# Changing a minibinder against a DUF86 domain-containing protein

The target was a DUF86 domain-containing protein. Its site was almost entirely helical, with aromatic and aliphatic side chains set among charged and polar ones.

Target sequence: MELVEEHLKELKKYLDVWKKYKKEVKFWDFYENIDVQNMVLHCLFVAIQSAIDVANDIIVMKNLEEPSTYKESFEILRKNKIIPERLAKNLMALAGFRNIIAHLYFRVDTEKAYRVLKAGDRHLEEFFKIVRKFAKK

Starting minibinder, 87 residues: SKEEILKIVNDGKAIVEEAAKTGKFITAPELHDMLKAKLEAVGATEEEMKKSVNEVIDAQVAAKIKADAEAAGIDENDVMEEILNHN

At the outset, binder helices 2 and 3 lay against the target's Phe27, Trp28 and Tyr31, with helix 3 running on past Tyr114 and Arg115. The following loop and helix 4 covered the target surface around Asn90, Leu94 and His123. All structures and outcomes here were computed, and none has been tested experimentally.

## Trial 1: I65V

I65V was predicted to be damaging. Ile65, on binder helix 3, only grazed the target's Ala119, yet with valine, one carbon smaller, the binder could not be placed with confidence. So faint a contact does not readily explain the loss. The starting sequence remained the working design.

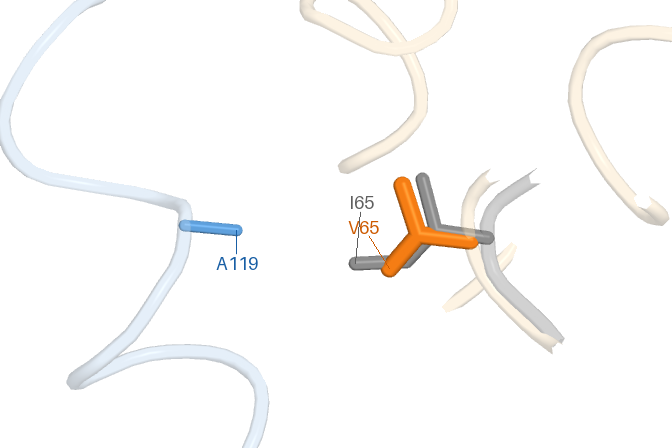
I65V beside target Ala119, with the old side chain in gray, the new one in orange and the target in blue. Dashes in these pictures mark polar contacts in a single prediction; only those that persist from model to model count as bonds in the text.

## Trial 2: D58N

D58N was expected to hurt badly. Asp58 on helix 3 had hydrogen-bonded to the target's Tyr114, and the asparagine variant had no reliable pose. Since the amide keeps the size but loses the charge, the carboxylate was probably the better partner for the tyrosine hydroxyl. Aspartate stayed.

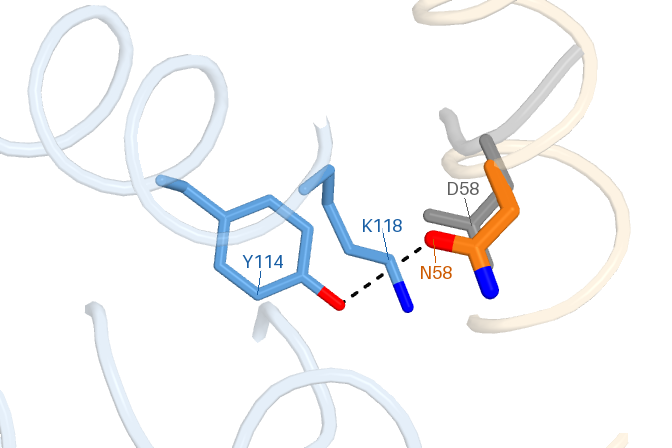
D58N with target Tyr114 and Lys118.

## Trial 3: E82Q

With E82Q, the modelled interaction got stronger. Neither glutamate nor glutamine at this helix 4 position made lasting contact with the target, so any benefit from removing the charge was presumably indirect. The change entered the working design.

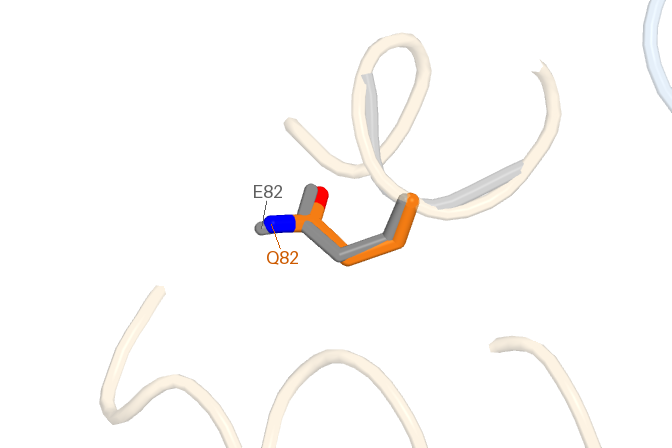
E82Q, with no target residue near enough to draw.

## Trial 4: D68L+M80A

D68L+M80A was computed to be unfavorable and was dropped. Met80 on helix 4 had rested against the target's Asn90, Leu94, Ala119, Gly120 and His123. Alanine kept the backbone hydrogen bond to Asn90 and added one to His123, but no longer reached Ala119 or Gly120. On helix 3, Leu68 lost the aspartate's glancing contact with target Arg115.

Nearby, binder Asp78 traded its hydrogen bond to Asn90 for a backbone one and came close to the like charge of target Glu126, while binder Glu81 gained a backbone bond to Asn90. Reduced packing at position 80 is a plausible cause, though the two changes were not separated.

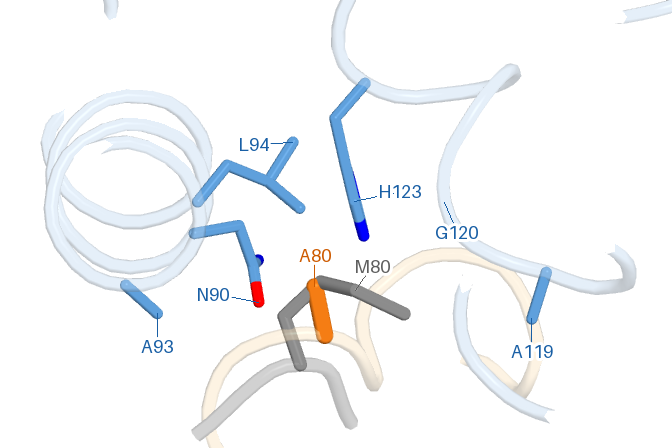
M80A among target Asn90, Leu94, Ala119, Gly120 and His123.

## Trial 5: N87Q

N87Q was predicted to be tolerated, with no clear gain. The binder's last residue had no persistent partner on the target, and lengthening its amide side chain by a methylene did not give it one. The working design kept asparagine.

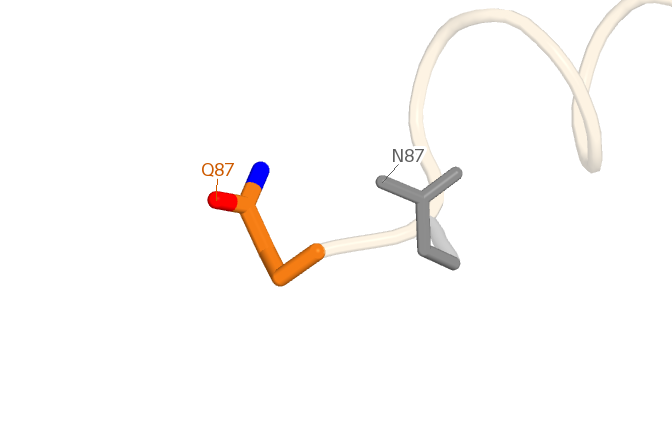
N87Q, with the old binder laid onto the new pose and no target residue close enough to show.

## Trial 6: I57D+D78V

I57D+D78V was predicted to destabilize the complex severely. Ile57 on helix 3 had packed against the target's Phe27. Asp78, in the loop before helix 4, had lain against target Arg86, forming a salt bridge with it and a hydrogen bond with Asn90. The variant had no dependable placement and was discarded. Either putting a charge against an aromatic ring or removing the loop's carboxylate could have been responsible.

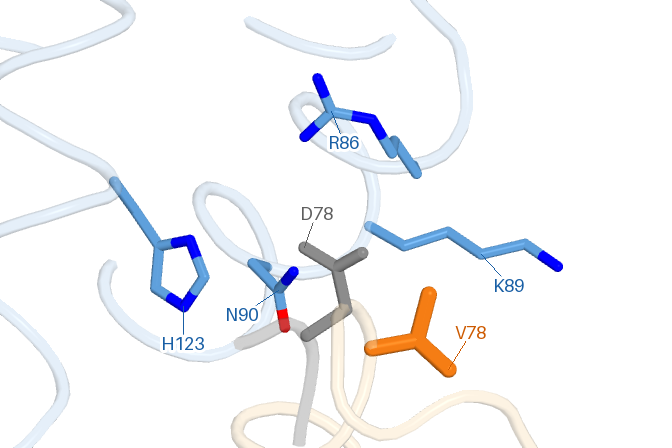
D78V with target Arg86, Lys89, Asn90 and His123.

## Trial 7: M80P

The modelled interaction got much weaker with M80P, and the binder's position became uncertain. Proline lacks methionine's reach toward target Leu94, Ala119 and Gly120. It also constrains the backbone and has no amide hydrogen, so it may have disturbed the backbone bond to target Asn90 as well. Methionine was retained.

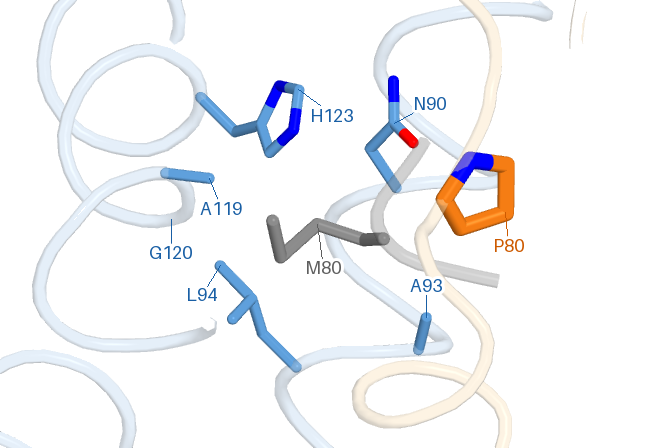
M80P facing target Asn90, Leu94, Ala119, Gly120 and His123.

## Trial 8: D78E

D78E was computed to be highly unfavorable and was set aside. Glutamate preserved the charge that had paired with target Arg86, yet no convincing pose emerged. Charge alone therefore seemed insufficient: the shorter aspartate probably held its carboxylate where it could engage both Arg86 and Asn90.

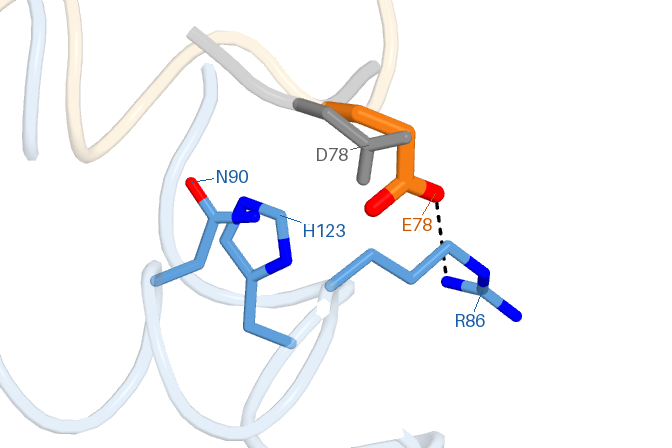
D78E near target Arg86, Asn90 and His123.

## Trial 9: E81N

E81N left the modelled interaction about as strong as before. Glu81 on helix 4 just brushed the target's Ala93, and asparagine did the same, suggesting that this peripheral position did not need its negative charge. The change was not carried forward.

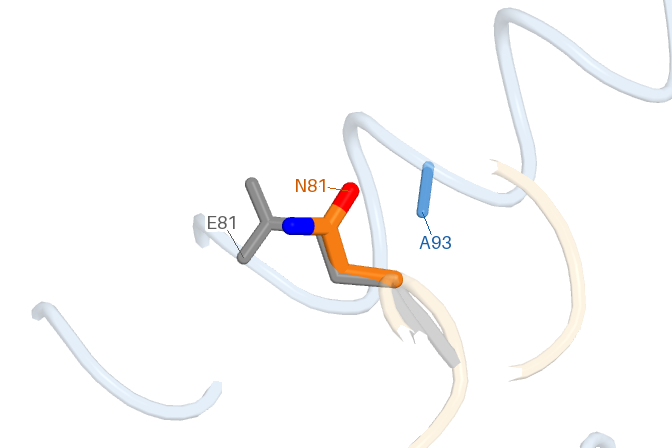
E81N beside target Ala93.

## Trial 10: M80F

M80F was predicted to be very damaging. Methionine's contacts, from target Asn90 and Leu94 across to Gly120 and His123, gave way to an arrangement too uncertain to interpret. Phenylalanine is also hydrophobic, but its ring is broad and rigid. Taken with alanine and proline, it suggested that this hollow suited a long, slender, flexible side chain, and Met80 stayed.

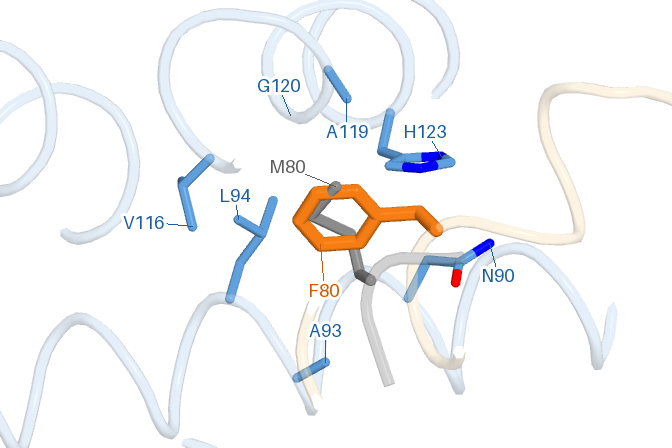
M80F among target Asn90, Leu94, Val116, Ala119, Gly120 and His123.

## Trial 11: D58W

D58W was expected to hurt greatly and was not kept. It replaced the carboxylate bonded to target Tyr114 with a bulky indole, and the binder found no settled position. Crowding may have contributed, but the feature shared with the asparagine variant was loss of the charged hydrogen-bond acceptor.

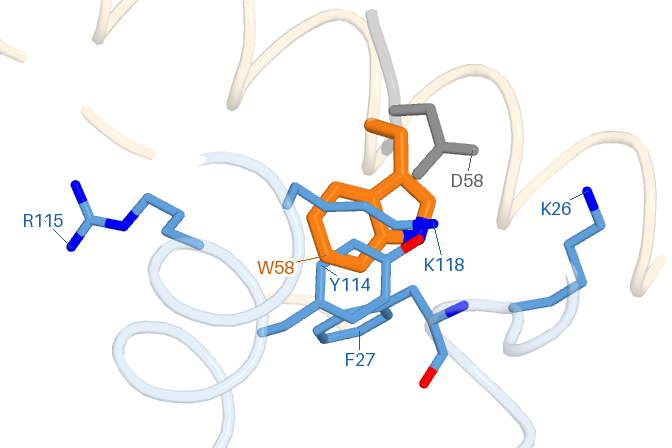
D58W laid onto the earlier design's pose, with target Lys26, Phe27, Tyr114, Arg115 and Lys118.

## Trial 12: E46V

E46V was predicted to stabilize the complex greatly. Position 46, on helix 3, had no sustained target contact before or after. The new contacts appeared on helix 2, where Pro29 gained packing against the target's Phe27, and His32 against both Phe27 and Tyr31. Valine may have altered how the binder's helices sat together, seating helix 2 more closely on the aromatic patch. It joined Gln82 in the working design.

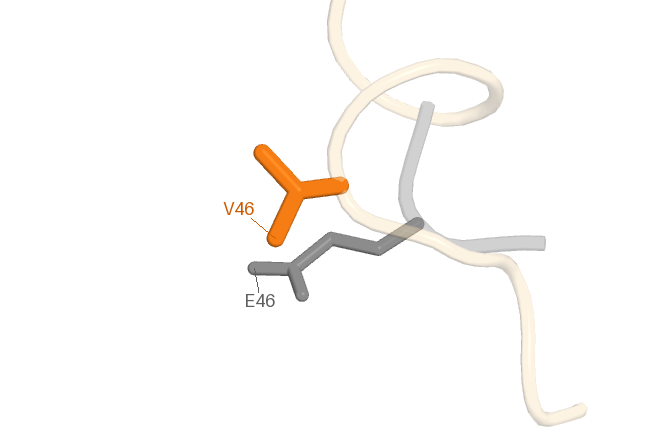
E46V, with no target residue within drawing distance.

## Trial 13: P29D

With P29D, the modelled interaction became far weaker. The proline ring on helix 2 had lain against target Phe27 and Tyr31, whereas aspartate offered only a hydrogen bond to Tyr31. Binder His32 also lost its packing on those rings and its hydrogen bond to target Glu32, although binder Met80 picked up contacts with Ala93 and Val116. A polar bond was apparently poor compensation for nonpolar cover over the aromatic patch, and proline was kept.

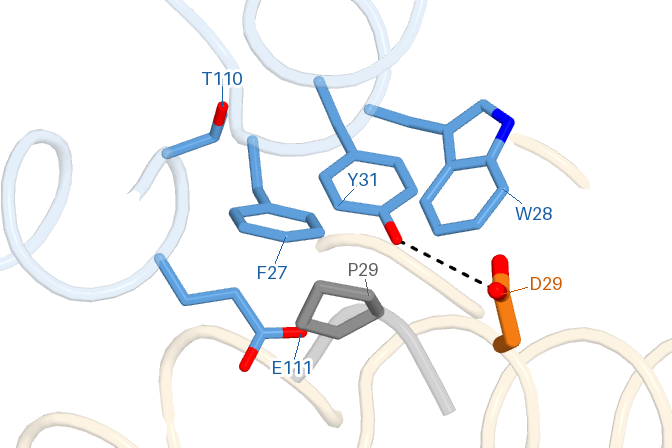
P29D with target Phe27, Trp28, Tyr31, Thr110 and Glu111.

## Trial 14: D78T+L84Y

D78T+L84Y was computed to be strongly unfavorable. Leu84 on helix 4 had nestled against the target's Ala93, Leu94, Phe97 and Val116, a nonpolar surface where tyrosine may have been too large or too polar. Threonine at 78, meanwhile, could not supply the salt bridge to target Arg86. Without a trustworthy pose or separate variants, the blame could not be divided, and neither change was adopted.

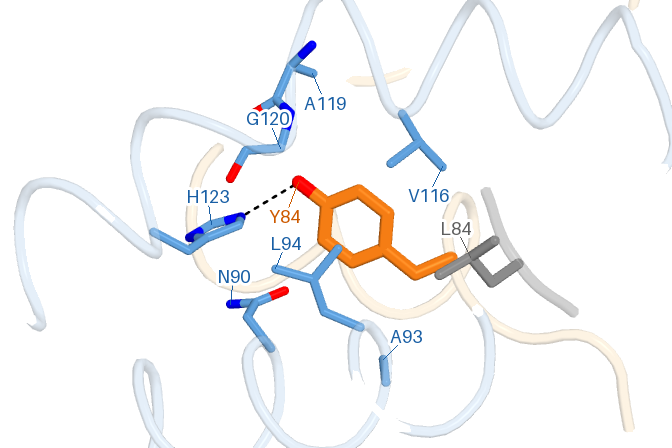
L84Y near target Asn90, Ala93, Leu94, Val116 and His123.

## Trial 15: I65Q+D68E

I65Q+D68E was predicted to be advantageous. In the working design, Ile65 by now lightly touched target Arg115, and Asp68 formed a salt bridge with it. Gln65 skimmed both Arg115 and Ala119, Glu68 kept the bridge, and binder Lys64 lost its packing against Arg115. Longer polar side chains on helix 3 may have suited the arginine's surroundings, but these small contact differences do not establish why the pair helped or which change mattered. Both were carried forward.

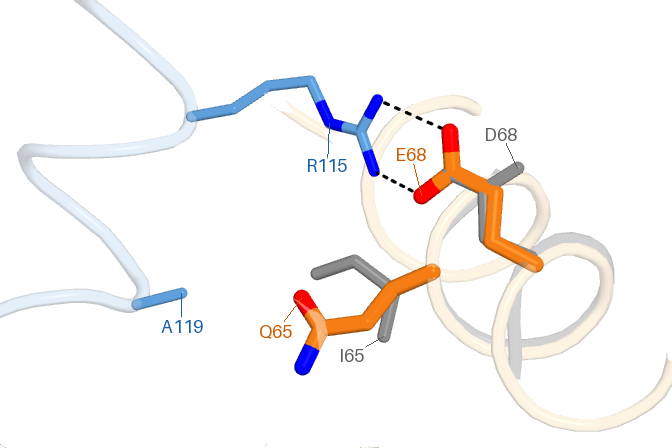
I65Q+D68E with target Arg115 and Ala119.

## Trial 16: E68A+E81K

E68A+E81K was expected to hurt severely. Alanine removed the helix 3 carboxylate that bridged to target Arg115. Lysine put a positive charge where Glu81 had made fleeting contact with target Lys89 and Ala93. Both could have worsened the electrostatic match, but the complex could not be modelled confidently and neither change was tried alone. The working design stood.

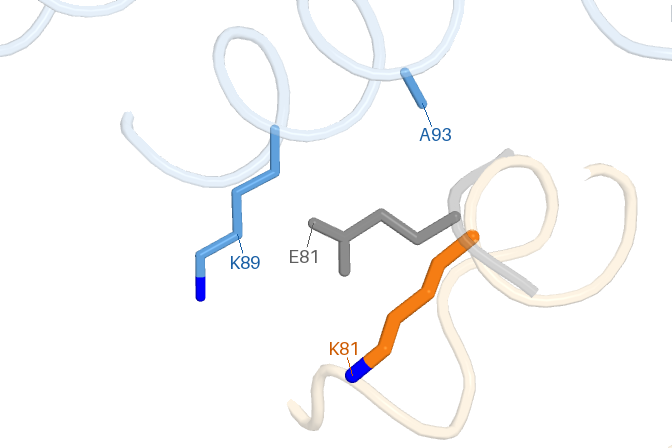
E81K beside target Lys89 and Ala93.

## The final design

The best design came from trial 15 and carried E46V+I65Q+D68E+E82Q. It was computed to be far more favorable than the start, and its interface was predicted with confidence.

Final sequence: SKEEILKIVNDGKAIVEEAAKTGKFITAPELHDMLKAKLEAVGATVEEMKKSVNEVIDAQVAAKQKAEAEAAGIDENDVMEQILNHN

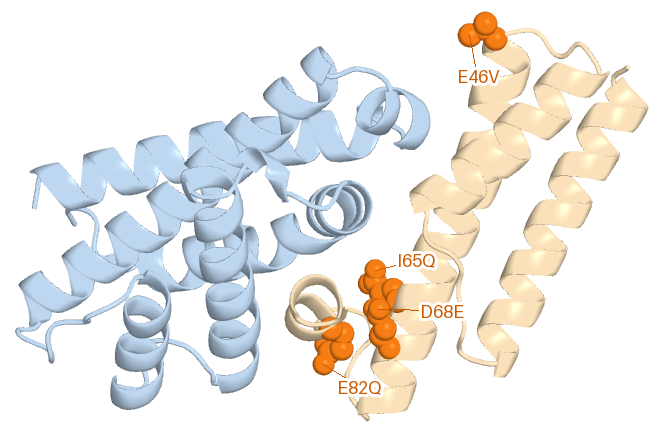
The whole final complex, with the target in pale blue, the binder in pale orange and side chains that differ from the start as orange spheres.

## What this target wants from a binder

The predictions favored close packing over two patches. On the target's Phe27, Trp28 and Tyr31, this came from binder Ala28, Pro29, His32, Met49, Val53 and Ile57, with Asn54 hydrogen-bonding to the target backbone. Of these, only Pro29 was changed alone, and its nonpolar ring was much preferred to aspartate. Around target Leu94, the favored arrangement had a flexible methionine at binder position 80 and an aliphatic leucine at 84, although the evidence for leucine came from a paired change.

The predictions also favored precisely placed binder carboxylates: Asp58 at target Tyr114, Asp78 at Arg86 and Asn90, and, less certainly, an acid at 68 facing Arg115. They argued against charges replacing the packing on the aromatic patch, against rings at 80, and against even conservative substitutes for either aspartate. Binder positions 81 and 87 tolerated neutral amides. The predicted gains came from leaving the central contact residues intact and changing positions at the rim or off the interface.